# Fitting a nanobody to a DUF1934 protein

The target is a DUF1934 domain-containing protein from Bacillales, and the sequence used here may cover just one domain. Its binding site is made mostly of β-strands, with a few loops, and mixes hydrophobic side chains with polar and charged ones.

Target sequence: MTTPKSKVRIRLESRSDTDKSVQGYEGDLYIKGAHVYVRYEEPLGEQGRTATLIKLERRELRIVRQGDVQAEQTFVAGEKRVGFYQNEHGRMELEMHTHALENALEMGLGTVRWSYDLYVAGEPAGLFRVQLSIEEA

Starting nanobody (VHH): EVQLVESGGGLVQPGGSLRLSCAASGFTESGSLMSWVRQAPGKGLEWVATILSLGGTIDYVDSVKGRFTISRDNAKKSLYLQMNSLRAEDTAVYYCARLDFVRGFPYYRGQGTLVTVSS

Modelled complex:
Amino acid sequence: MTTPKSKVRIRLESRSDTDKSVQGYEGDLYIKGAHVYVRYEEPLGEQGRTATLIKLERRELRIVRQGDVQAEQTFVAGEKRVGFYQNEHGRMELEMHTHALENALEMGLGTVRWSYDLYVAGEPAGLFRVQLSIEEA
Amino acid sequence: EVQLVESGGGLVQPGGSLRLSCAASGFTESGSLMSWVRQAPGKGLEWVATILSLGGTIDYVDSVKGRFTISRDNAKKSLYLQMNSLRAEDTAVYYCARLDFVRGFPYYRGQGTLVTVSS
């Protein structure tokens, strides 16, 4: 059963060894079976036309971007997953080595936290810790 | 706000050299990929050279290997492209680009600087 879309406020906190980023978005939340979906627009590129969809499943978090940027990343605790990032300049292979994924959502609201090592075109690119917060708008 | 501003372009004869600079603001020193891309007249964009913030492997498009050197100075928030042994086919608008891993992979590109290689 697919629930009606709900308006939500989204907060993404991302940390590396020496830096922290906090991004806020307004978007839509819907639940389809055991899967939680969050969709929002990112003001990226010249026209700012990139839609981001986060799919939260039982043991998996997946991020899909479509628009001026195309990207797919999958995070599963203890696993290495391959994705990509593509723009008008070309396509790069991404590899996420996810260490932990903690999902504390209730009815699609709350927090999800994960950590991973990133590889870009086969080269180490850093260790990141991310927290996604979803609240009623 | 992230902002990238290129400079150092100009007219140069074949065999000459130029050094391009990119001043960046509103970004942090870690968790990024920075690159130079170029667009020759009537052509699409081409990735030229890439450097990672953690000192990862520098990569170059084959046509510039041995002639171009990418570098960055994290303290000055600057990216550089040293271009030697320039050829007519290197004529292009050169852009500085950044992929910010910490901010969730937003992509930024400057306004570009023109390099013309002509006799």

Residues are numbered sequentially along each chain, not by an antibody scheme. The binder meets the target through its framework and its three variable loops, CDR1, CDR2 and CDR3. Each mutant is built on the best design so far, called the template, and compared with it. All structures and changes in binding here are computed predictions, not laboratory measurements.

## 1. Y107S

The CDR3 swap Y107S is predicted to destabilize the complex. In the template, the tyrosine lies against target H89 and hydrogen-bonds to it. Serine keeps a hydroxyl but probably lacks the reach and surface to do either job, although the mutant cannot be placed reliably enough to check. The starting design remains the template.

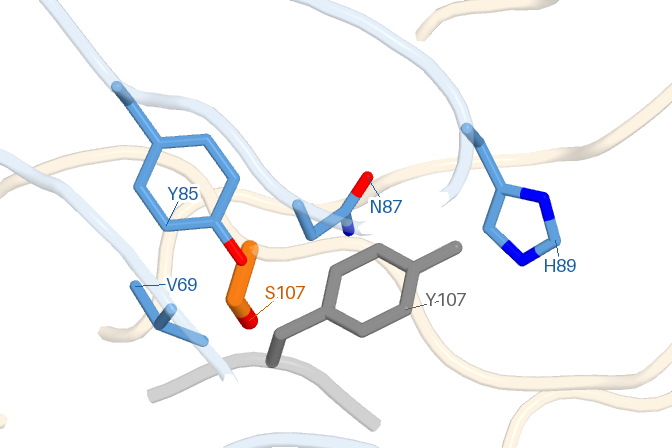
Y107S near target Y85, N87 and H89, with the old side chain in gray, the new one in orange and target residues in blue. Only one of the repeated predictions is pictured each time, with dashes for its possible hydrogen bonds; the discussion ignores those that don't recur across predictions.

## 2. F101T and R103N

With F101T and R103N together in CDR3, predicted affinity decreases. Binder F101 normally covers a hydrophobic patch of target L118, V120, A125 and F128, while binder R103 rests on target S21. The mutant's binding position is uncertain. A small, polar threonine seems a poor cover for that patch, but the effects of the two swaps cannot be separated. Neither is kept.

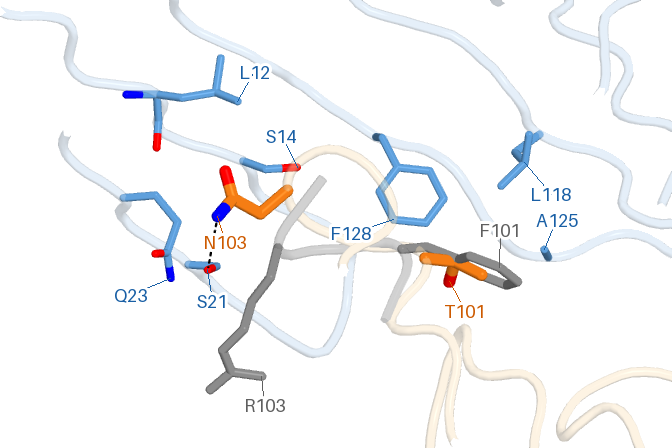
F101T and R103N, with target S21, L118, A125 and F128.

## 3. P106L

P106L, also in CDR3, is predicted to stabilize the complex greatly. The proline only grazes target L44, whereas leucine settles against target Q47. Nearby, binder V102 gains contact with target R15, and binder R103 forms a salt bridge to target D19, though framework L45 loses touch with target E88.

Leucine reaches farther than proline and restricts the backbone less, so it may help the whole loop fit. This mutant becomes the template.

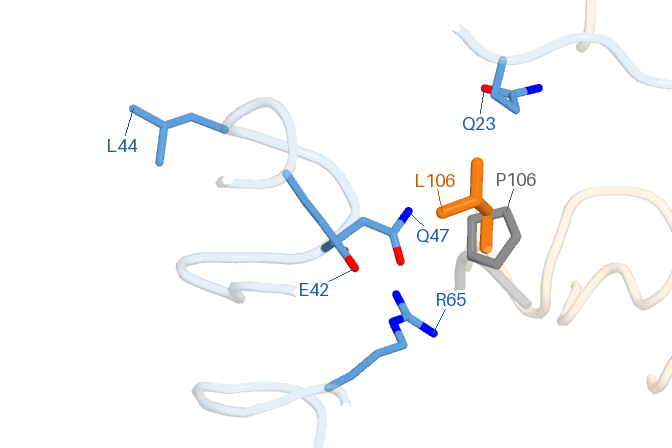
P106L among target Q23, E42, L44, Q47 and R65.

## 4. G31V

Predicted affinity decreases sharply with G31V in CDR1. Valine presses on target A125, which glycine hardly reaches, while binder L99 loses contact with target M92. These modest changes do not readily explain so large an effect. One possibility is that valine, which branches right beside the backbone, strains the loop. The swap is dropped.

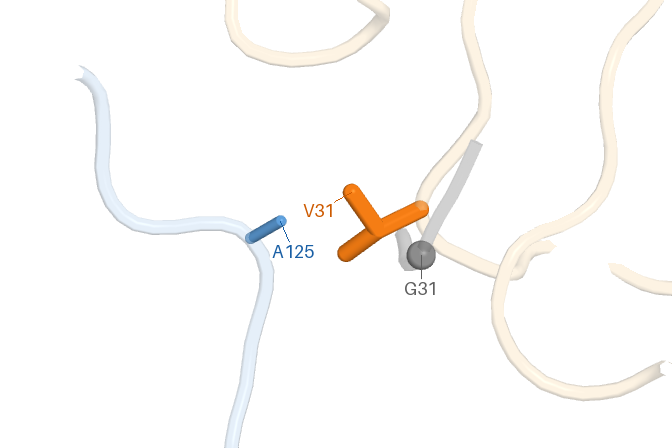
G31V beside target A125.

## 5. F105I

The CDR3 swap F105I is predicted to destabilize the complex severely. The phenylalanine sits among target Q73, Y85, L94 and L118, with its backbone hydrogen-bonded to target R65. Isoleucine is also hydrophobic, so the result suggests that the ring's size and flat shape matter. There is no dependable model of the bound mutant to confirm this, and the template keeps F105.

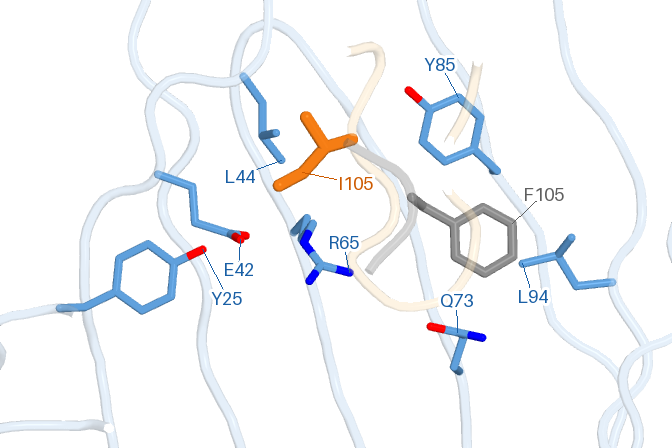
F105I with target R65, Q73, Y85 and L94.

## 6. L54I

L54I in CDR2 leaves predicted affinity essentially unchanged. Leucine touches target A125, while isoleucine makes no lasting contact. Elsewhere, binder E29 gains a backbone hydrogen bond with target T18, and binder F105 reaches target V120. Either the changes offset each other or the leucine contributes little. The template stays as it is.

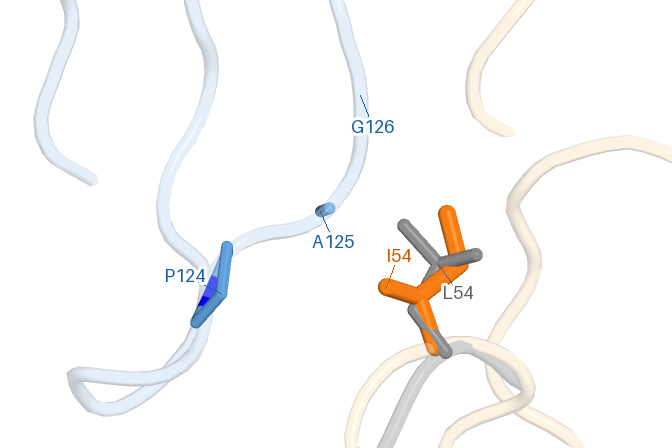
L54I next to target P124, A125 and G126.

## 7. L54Y and G104F

Pairing L54Y in CDR2 with G104F in CDR3 increases predicted affinity. Binder position 54 gives up target A125 and merely brushes target P124. At binder position 104, glycine scarcely meets target R65, but phenylalanine makes a backbone hydrogen bond to it and lies across target L12, S14 and V130. The backbone of binder E29 also bonds to target T18.

Covering a largely hydrophobic strand surface with a ring is a plausible source of the gain, though neither swap is tested alone. Both enter the template.

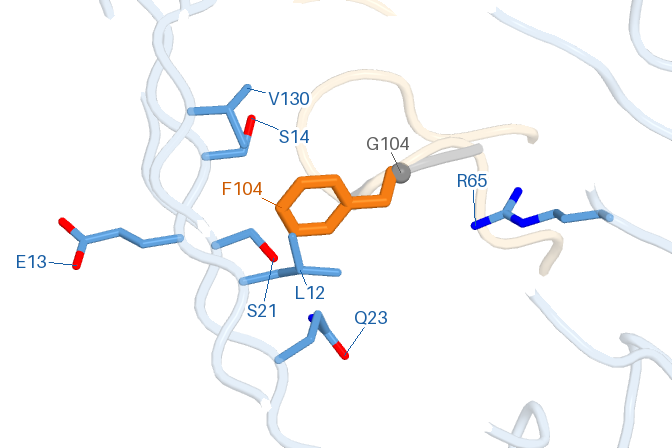
G104F with target L12, S14, R65 and V130.

## 8. T28V and V102L

Together, T28V in CDR1 and V102L in CDR3 are predicted to destabilize the complex. Binder V28 still touches target D19 but loses the backbone hydrogen bond to it, along with contact with target T18. The larger L102 adds contacts with target K20 and S21.

Meanwhile, binder R103 loses its salt bridge to target D19, and binder E29 its backbone bond to target T18. The added packing may not repay the lost polar interactions, whichever swap is responsible. Both are discarded.

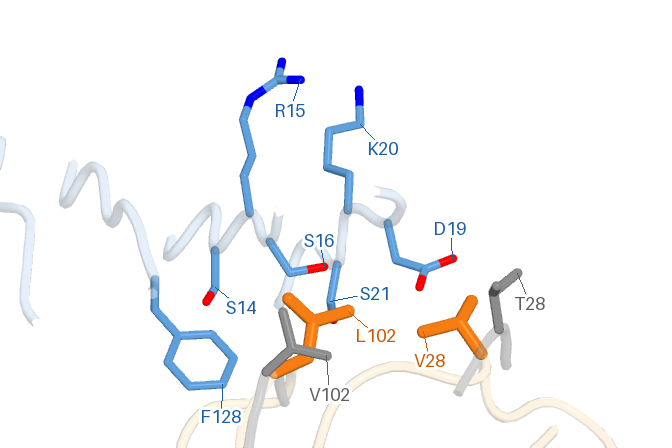
V102L and T28V, with target S14, R15, D19, K20 and S21.

## 9. Y107E

Y107E in CDR3 brings a large decrease in predicted affinity. In this template, the tyrosine leans on target E46, hydrogen-bonds to target H89 and makes a backbone bond to target Q47. Glutamate bonds to target Y85 and N87 instead, and binder L106 loses its hold on target Q47.

The new hydrogen bonds apparently cannot replace the ring, and a negative charge may be unwelcome near target E46. The tyrosine stays.

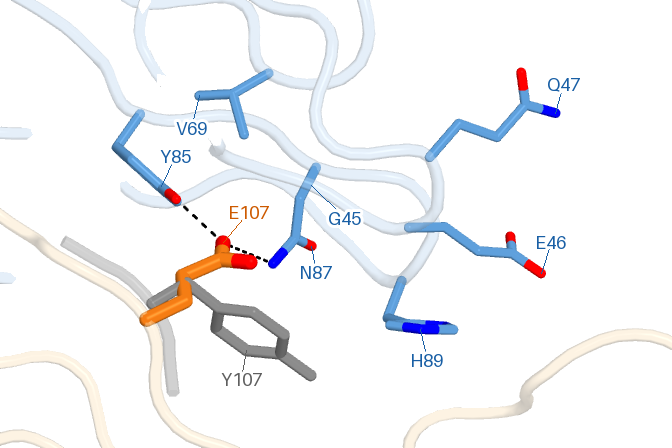
Y107E among target E46, Q47, Y85, N87 and H89.

## 10. R103H and F105S

The double CDR3 swap R103H and F105S is predicted to destabilize the complex strongly. It removes both the arginine that pairs with target D19 and the ring that nestles against target L94 and L118. Histidine is shorter than arginine and usually neutral, and serine offers little hydrophobic surface, so both could contribute. The mutant's own contacts are too uncertain to read, and it is set aside.

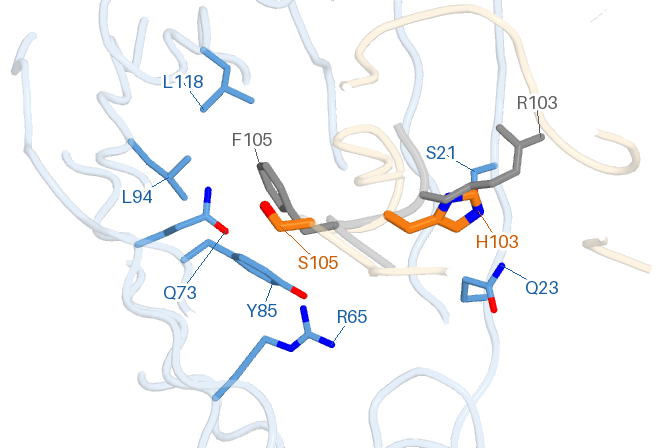
F105S and R103H, with target S21, R65, Y85, L94 and L118.

## 11. L99S

Predicted affinity decreases when CDR3 takes the swap L99S. Leucine fits against target Y85 and M92, whereas serine offers only a hydrogen bond to Y85. Binder T28 and Y107 also lose backbone bonds to the target. Nonpolar bulk seems more useful here than a small polar group, and the template retains L99.

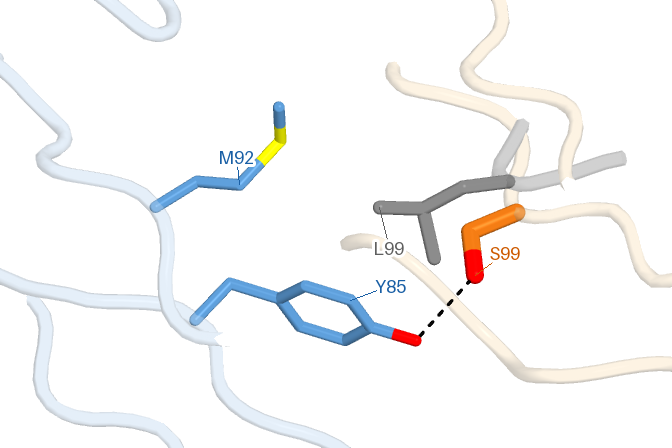
L99S beside target Y85 and M92.

## 12. G31N

In CDR1, G31N is predicted to stabilize the complex. Asparagine closes the gap that glycine leaves at target A125, and the loop's hydrogen bonds rearrange. Binder E29 trades its backbone bond with target T18 for side-chain bonds to target S16 and T18. Binder T28 loses some packing but bonds to the backbone of target T18.

Valine also reaches A125, with the opposite outcome, so that contact alone is not the explanation. Asparagine tolerates many of the backbone shapes open to glycine, which may let the loop align its polar groups. G31N joins the template.

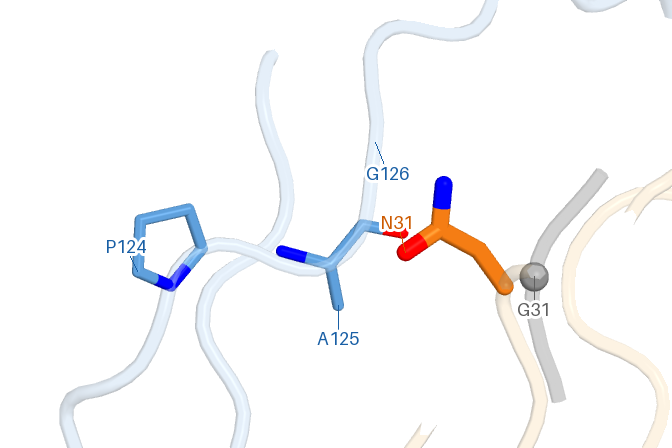
G31N next to target P124, A125 and G126.

## 13. Y107E

Repeated on the new template, Y107E again decreases predicted affinity steeply. Glutamate hydrogen-bonds to target N87 and H89 but lacks the tyrosine's packing against target E46 and H89. The binder's CDR1 also exchanges some hydrogen bonds for others. Since a bond to H89 survives, the missing ring or the added charge is the likelier problem. The swap is not kept.

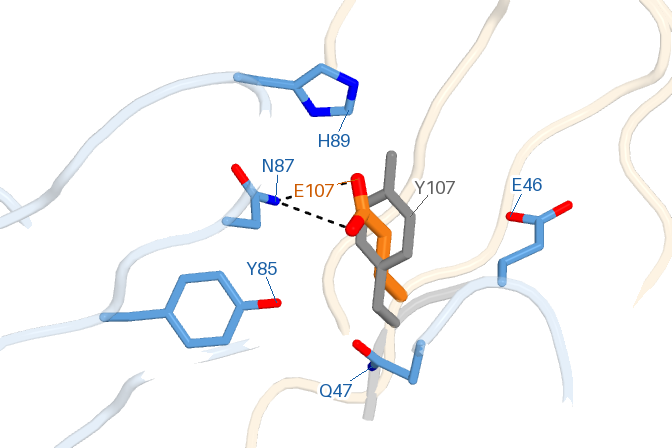
Y107E with target E46, Q47, N87 and H89.

## 14. E29S

The CDR1 swap E29S is predicted to destabilize the complex. Glutamate hydrogen-bonds to target S16 and T18 and makes a backbone bond to target D19. Serine keeps only a packing contact with D19, probably because it is too short to span the same network. Farther away, binder Y107 loses its hydrogen bond to target H89. E29 remains in the template.

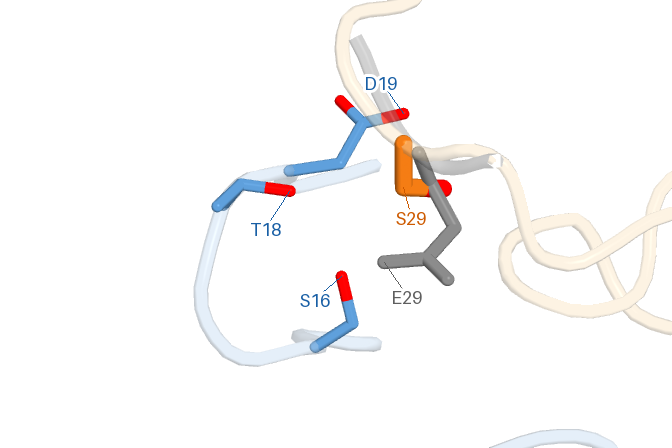
E29S beside target S16, T18 and D19.

## 15. S30R and L52N

Combining S30R in CDR1 with L52N in CDR2 greatly decreases predicted affinity. Neither serine nor arginine at binder position 30 holds a steady contact. Binder L52 rests against target V120 and E123, but asparagine only skims E123. Other packing shifts too, with binder L45 leaving target H89 and binder L106 leaving target Q47.

Losing the leucine's nonpolar surface may be costly, but this pair alone cannot show that. The template is unchanged.

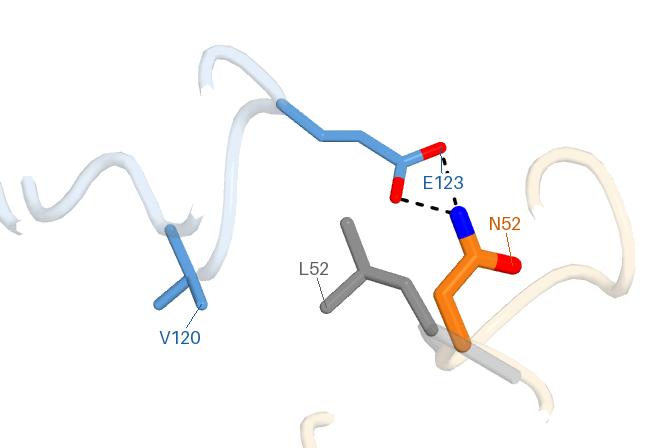
L52N with target V120 and E123.

## 16. S30R

On its own, S30R is predicted to destabilize the complex. Unlike serine, the arginine engages the target, forming a salt bridge to D17. However, binder E29 loses its backbone bond to target D19, binder N31 rearranges its contacts, and binder V102 leaves target R15. The bridge may come at the expense of the surrounding fit.

The setback is smaller than in the preceding double mutant, suggesting that L52N adds a cost there. The template keeps S30.

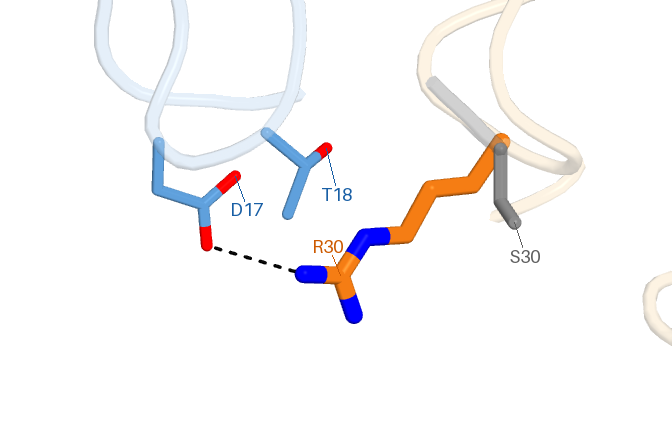
S30R near target D17 and T18.

## The final design

The best design is mutant 12, which carries G31N, L54Y, G104F and P106L. Its predicted affinity is far higher than that of the starting nanobody, and its interface is modelled with confidence.

Final sequence: EVQLVESGGGLVQPGGSLRLSCAASGFTESNSLMSWVRQAPGKGLEWVATILSYGGTIDYVDSVKGRFTISRDNAKKSLYLQMNSLRAEDTAVYYCARLDFVRFFLYYRGQGTLVTVSS

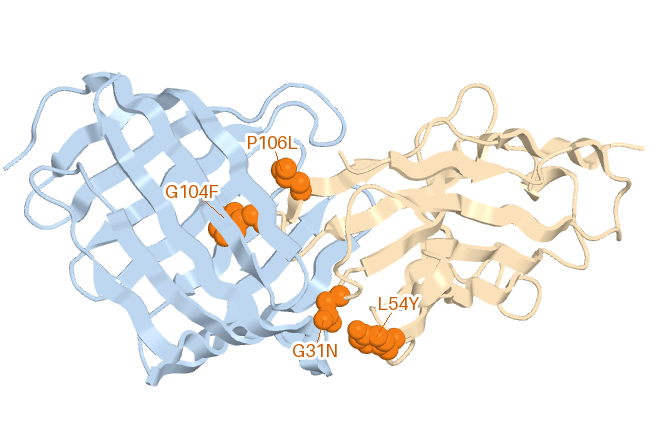
The whole final complex, with the target in pale blue, the binder in pale orange and side chains that differ from the start as orange spheres.

## What this target wants from a binder

The predictions favor a CDR3 rich in rings and nonpolar side chains. Binder F101 covers target L118, V120, A125 and F128, binder F104 covers target L12, I63, W114 and V130, and binder F105 meets target Q73, L94 and L118. Leucine suits binder positions 99 and 106, while tyrosine at 107 supplies both packing and a hydrogen bond to target H89. Outside CDR3, framework V37, L45 and W47 surround that same histidine, and binder L52 appears worth keeping against target V120.

Polar contacts complete the modelled interface. The CDR3 backbone bonds to target S14 and R65, and binder R103 pairs with target D19. In CDR1, the favored arrangement has T28 and E29 hydrogen-bonding to the target stretch from S16 to D19, with asparagine at binder position 31. Binder position 54 seems more forgiving.

The predictions argue against replacing the binder's aromatic rings at 105 and 107, and probably at 101, with smaller side chains. They also disfavor valine at 31, arginine at 30, and serine at 29 or 99. An extra hydrogen bond or salt bridge is not expected to help if making it disturbs the surrounding fit.